The target was a YdhG-like domain-containing protein from Dysgonomonas. Its binding site comprised a largely helical surface, with a hydrophobic patch bordered by polar residues, and a neighbouring loop bearing an aspartate.

Target sequence: MELRPIDSYFLQHNDHINVCLQFLRQHILNLDENISESWKYEMPFFVYKKQMCCYLWVHKKLNQPYIGIVEGALVNNPALIQEGRARMKILLINPYEDLPMETINDILQQMLAIYKK

The binder, a nanobody, started as: QVQLQESGGGLVQAGGSLRLSCTYSGQSISNSFMGWFRQAPGKERETVATISASGSDIQYADAVKGRFTISRDNAKDTVYLEMNSLKPEDTAVYYCASASEHNKKTYRINWGQGTQVTVSS

Numbering runs sequentially along each chain, without an antibody scheme. All structures and outcomes were computed, and none was checked by experiment.

In the starting model, the nanobody's CDR3 covered target V19, C20 and F23 and ran along the segment from P95 to E102, with binder H102, T106 and R108 converging on target D98. F33 of CDR1 lay against target Q22, F23 and Q26, while the framework reached target L11, D15 and H16. Each variant carried mutations in the nanobody and was compared with its parent, the best design so far, or incumbent.

## Variant 1: S98V

Predicted affinity after S98V was sharply reduced. The CDR3 serine had only grazed target V19, yet with valine no reliable binding mode emerged. So slight a contact did not explain the loss, though a branched side chain may have disturbed the base of the loop.

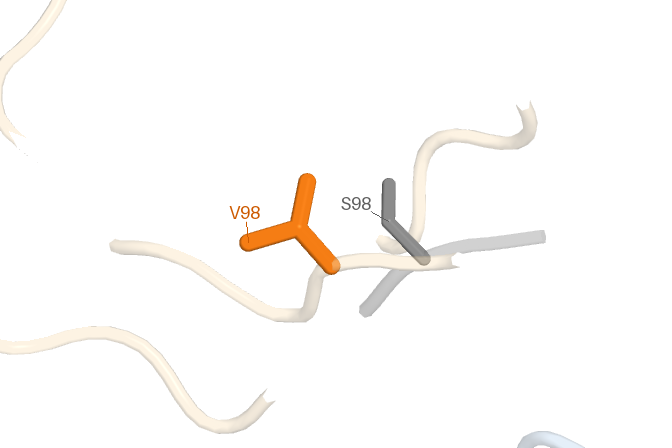
S98V, with no target residue near enough to draw; close-ups show old side chains in gray, new ones in orange and target residues in blue. The close-ups each come from a single predicted structure, whose polar contacts are dashed; the description keeps to bonds found in a majority of the models.

## Variant 2: N103T

For N103T, the predicted consequence was better binding, and it became the incumbent. Both side chains at this CDR3 position merely brushed target D98, so the contacts left the gain unexplained.

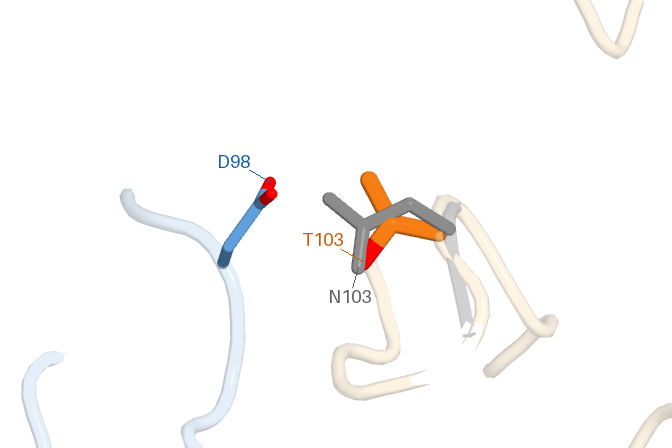
N103T beside target D98.

## Variant 3: F33W/R108Y

For this binder, F33W/R108Y severely hindered predicted binding. F33 had rested on target Q22, F23 and Q26, and R108 had formed a salt bridge with target D98; the variant could not be placed confidently. Tryptophan may have been too bulky, or the missing positive charge may have mattered.

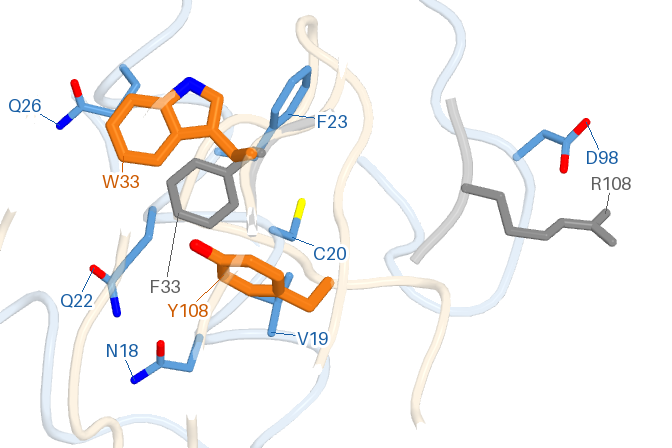
F33W/R108Y laid onto the earlier pose, with target Q22, F23, Q26 and D98.

## Variant 4: A99S/T106S

Against the target, A99S/T106S was predicted to perform far worse than the incumbent. In CDR3, A99 had touched target F23, while T106 had nestled against target D98 and hydrogen-bonded to it. No dependable complex remained. A hydroxyl beside the aromatic ring or the loss of threonine's methyl could have been responsible.

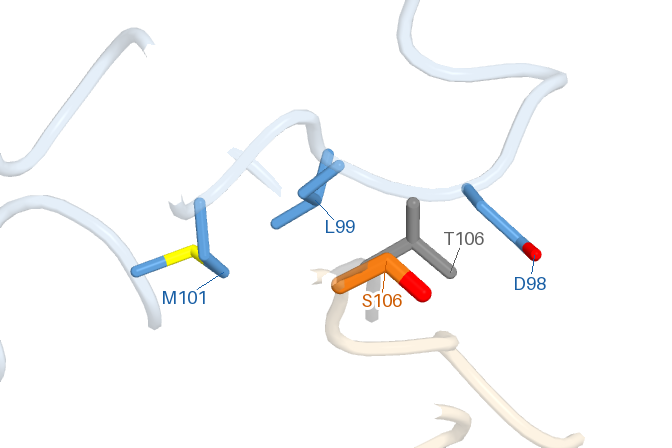
T106S with target D98, L99 and M101.

## Variant 5: F33R/T50S/I109T

Computed affinity fell steeply after F33R/T50S/I109T, leaving the pose uncertain. T50 in CDR2 had scarcely reached target Q22, but F33 had covered target F23, and I109 in CDR3 had sat against target V19, C20 and P95. Making those two hydrophobic residues polar was the likelier cause.

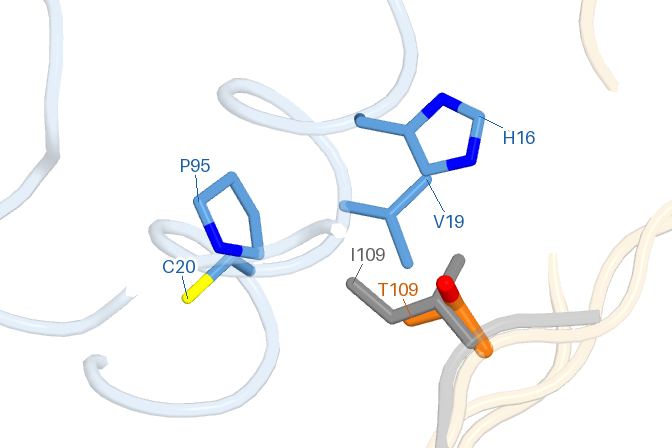
I109T laid onto the earlier pose, with target H16, V19, C20 and P95.

## Variant 6: F33L/R108K

With F33L/R108K, modelled binding roughly held, and the incumbent stayed. Leucine kept target Q22 but lost F23 and Q26, and lysine gave up the salt bridge for a marginal contact with target D98. A backbone hydrogen bond from binder K105 to target E102 also went. New contacts, from binder S52 to target Q26 and from binder I109 and W111 to target H16, may have compensated.

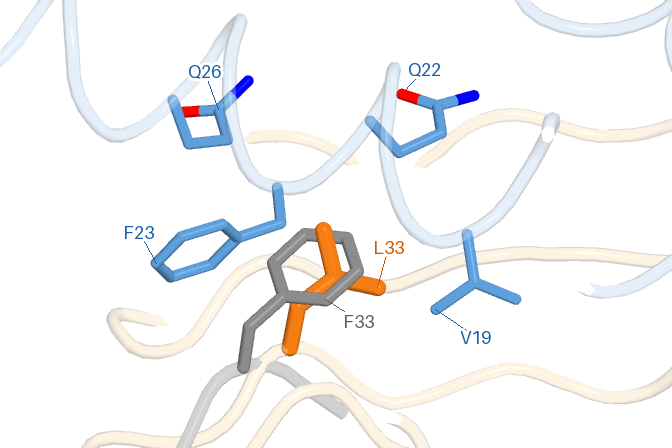
F33L with target V19, Q22, F23 and Q26.

## Variant 7: F33L/T106D/R108I

F33L/T106D/R108I greatly hindered binding in the prediction, which yielded no convincing complex. Since F33L had just been tolerated, suspicion fell on the other two mutations. T106 and R108 had both engaged target D98, and adding a negative charge while removing a positive one probably repelled that carboxylate.

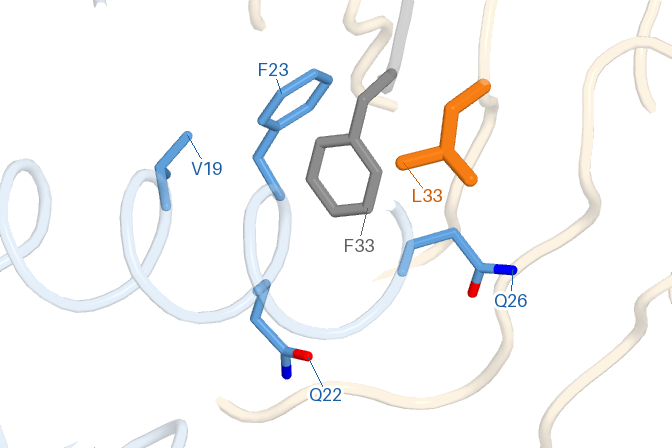
F33L near target V19, Q22, F23 and Q26.

## Variant 8: A53P

The A53P variant performed worse than the incumbent in the model. Neither residue at this CDR2 position made a consistent target contact, and binder W111 even gained a hydrogen bond to target H16. The cost may instead have come from proline constraining the backbone.

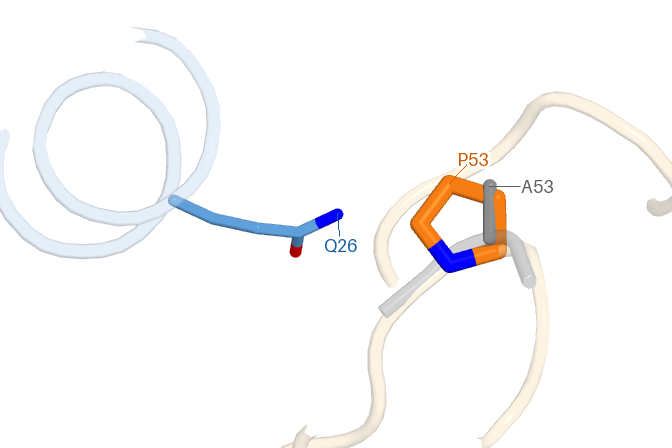
A53P with target Q26.

## Variant 9: S52N

Expected affinity after S52N was reduced. Neither serine nor asparagine at this CDR2 position held a stable contact with the target, so the interface offered no explanation.

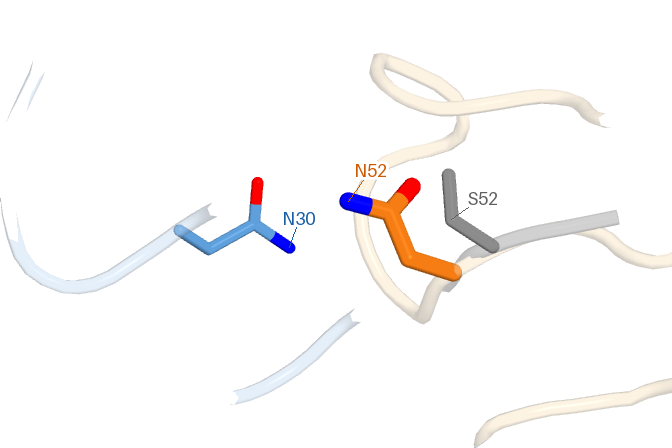
S52N with target N30.

## Variant 10: D57S/I58T

The computed consequence of D57S/I58T was improved binding, and both CDR2 mutations were carried forward. D57 had leaned on target Q26, which serine only skimmed, and position 58 had no regular partner before or after. Framework E46 gained a contact with target H13, and W111 a hydrogen bond to target H16. Shedding a charge may have helped the nanobody settle, but neither mutation was tested alone.

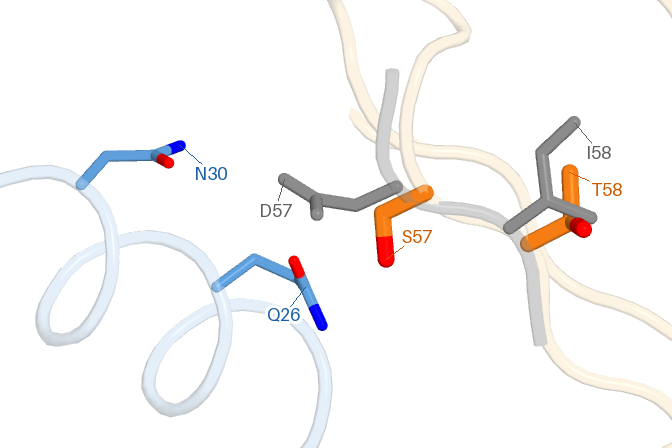
D57S/I58T with target Q26 and N30.

## Variant 11: S57D/K105I/I109V

For this binder, S57D/K105I/I109V was predicted to hinder binding badly, with no trustworthy pose. K105 in CDR3 had made a salt bridge to target E102 and backbone hydrogen bonds to M101 and E102. Isoleucine could not supply that charge, valine shortened the side chain facing target V19, C20 and P95, and aspartate returned near target Q26. Any of these could have contributed.

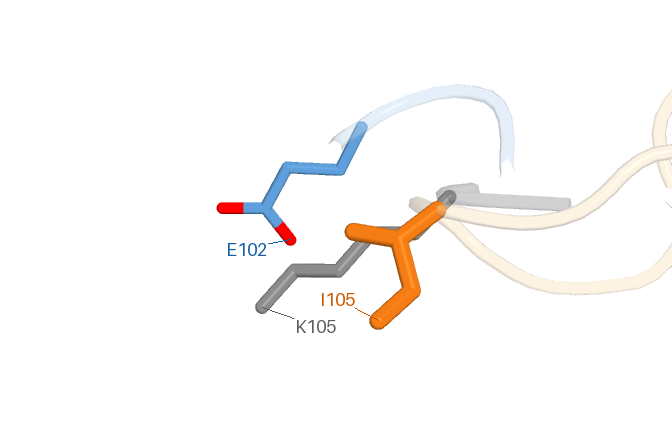
K105I with target E102.

## Variant 12: A53P

Tried on the newer incumbent, A53P performed far worse in the prediction. Position 53 again had no lasting target contact, but binder E46 lost target H13, and T50 lost a hydrogen bond to target Q22. Both tests were consistent with proline distorting CDR2.

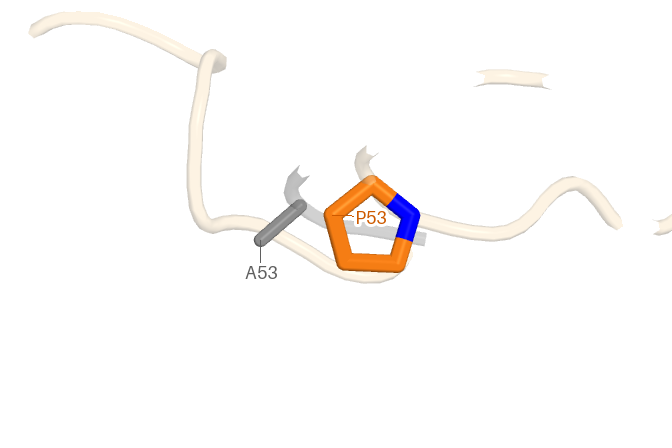
A53P, with no target residue close enough to show.

## Variant 13: T50H

Predicted affinity after T50H was essentially unchanged, and the incumbent stood. Histidine preserved the hydrogen bond to target Q22 and also lay against that residue. Binder F37 and Q59 picked up target D15 and D7, respectively, while E46 lost target H13, so the added contacts brought no clear advantage.

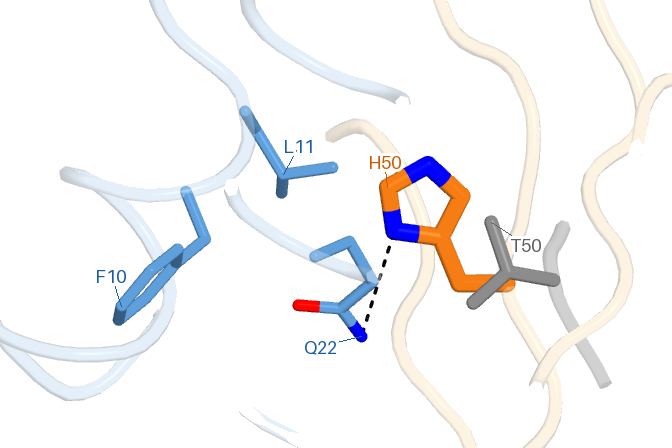
T50H with target F10, L11 and Q22.

## Variant 14: A99V

With A99V, modelled binding improved, giving a new incumbent. Valine met target F23 as alanine had, and its larger nonpolar surface plausibly filled the space beside the ring better. The gain came although binder E46 lost target H13 and T50 lost its hydrogen bond to target Q22.

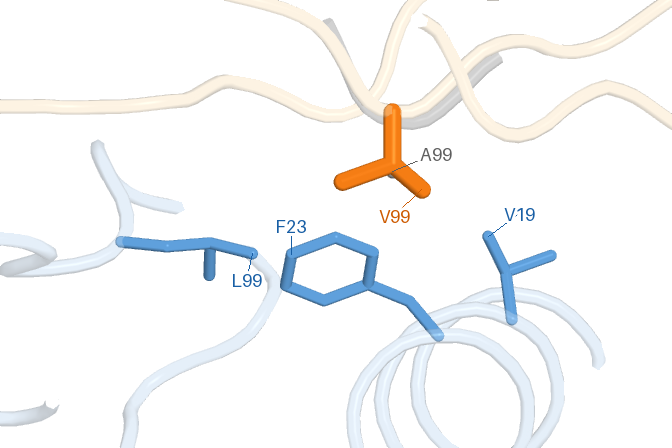
A99V with target V19, F23 and L99.

## Variant 15: T50H/S52N/E101P

T50H/S52N/E101P helped predicted binding, and all three were kept. H50 pressed against target Q22, which threonine had hardly reached. N52 lightly touched target N30 as well as Q26, and position 101 in CDR3 still had no steady partner. Binder F37 gained target D15, while Y107 and W111 eased away from target L99 and V19, respectively. T50H alone had been neutral and S52N unfavorable, so proline may have steadied CDR3, but the changed background or the combination could equally have mattered.

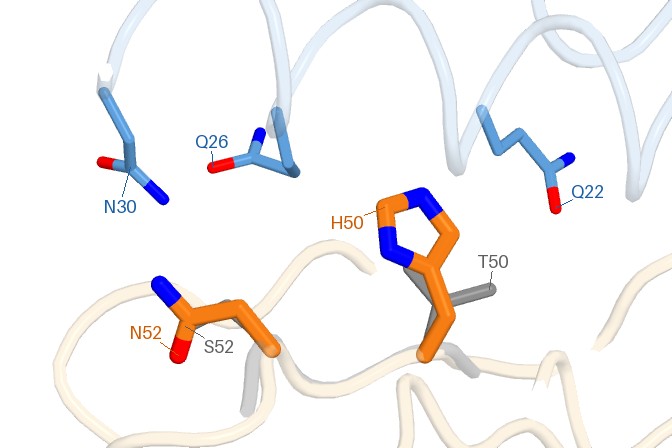
T50H/S52N with target Q22, Q26 and N30.

## Variant 16: Q59P/Y107P/I109V

Against the target, Q59P/Y107P/I109V was computed to perform far worse than the incumbent, and its placement was unreliable. Y107 in CDR3 had covered target F23 and M101 and made a backbone hydrogen bond with target L99; proline has neither an aromatic ring nor a backbone NH. Trimming I109, or putting proline into CDR2 where Q59 had grazed target D7 and R25, may also have hurt.

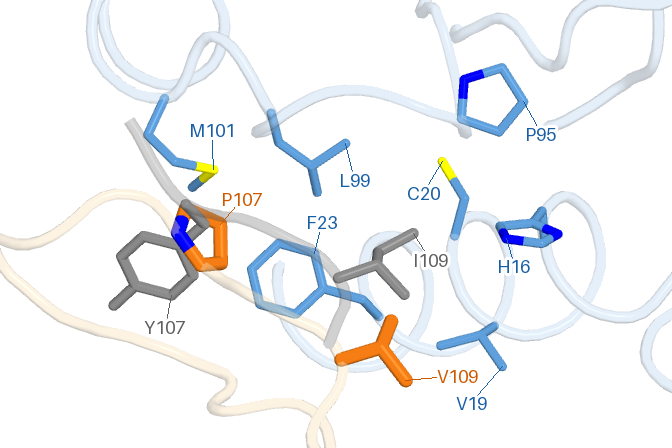
Y107P/I109V with target V19, C20, F23, P95, L99 and M101.

## Variant 17: H50T/S57D

Modelled affinity after the double reversion H50T/S57D was reduced. Threonine loosened the contact with target Q22, aspartate touched target Q26 without the hydrogen bond serine had been making, and binder F37 lost target D15. This supported H50 and S57 as a pair without separating their effects.

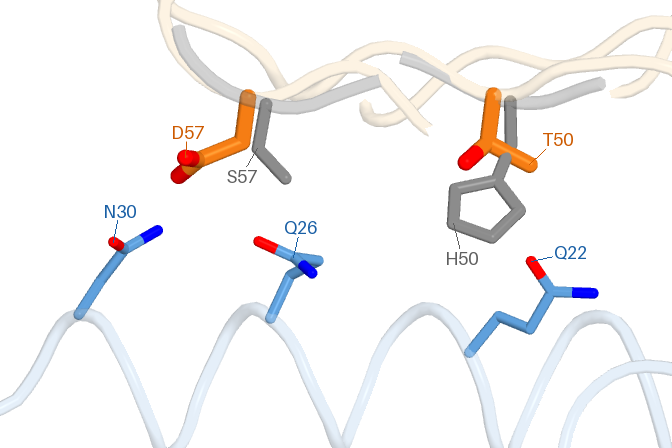
H50T/S57D with target Q22, Q26 and N30.

## The resulting design

The best design was variant 15, which carried T50H/S52N/D57S/I58T/A99V/E101P/N103T. Its interface was modelled confidently, and it was predicted to bind far better than the starting nanobody.

Final sequence: QVQLQESGGGLVQAGGSLRLSCTYSGQSISNSFMGWFRQAPGKERETVAHINASGSSTQYADAVKGRFTISRDNAKDTVYLEMNSLKPEDTAVYYCASVSPHTKKTYRINWGQGTQVTVSS

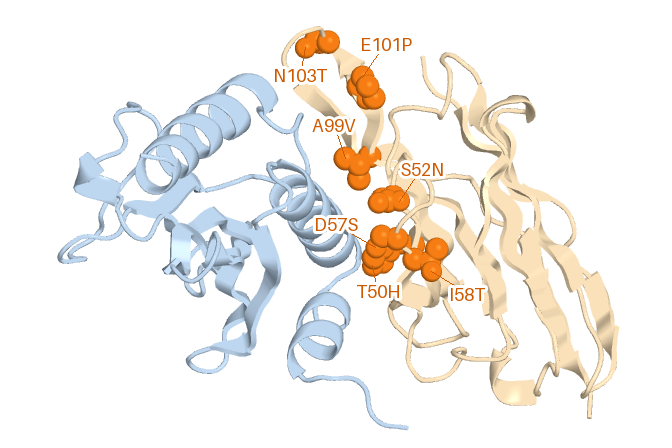
The final complex, with the target in pale blue, the binder in pale orange and side chains that differ from the start as orange spheres.

The predictions favored a binder that covered target V19, C20, F23 and P95 with nonpolar side chains: valine rather than alanine at 99, tyrosine at 107, isoleucine at 109 and phenylalanine at 33, where leucine was tolerated alongside R108K. Target D98 and E102 were met by hydrogen-bonding and basic residues, binder H102, T106, R108 and K105, supported by backbone pairing at 105 and 107. Along the polar edge, binder H50 and S57 suited target Q22 and Q26. Framework F37, R45, T47 and W111 completed the interface, including a salt bridge from R45 to target D15, but were never varied.

The predictions disfavored valine at binder position 98 and proline at 53. They also disfavored combinations that made the hydrophobic contacts polar, shortened I109, replaced Y107 with proline or removed the positive charge at 105 or 108, although none of those changes was tested on its own.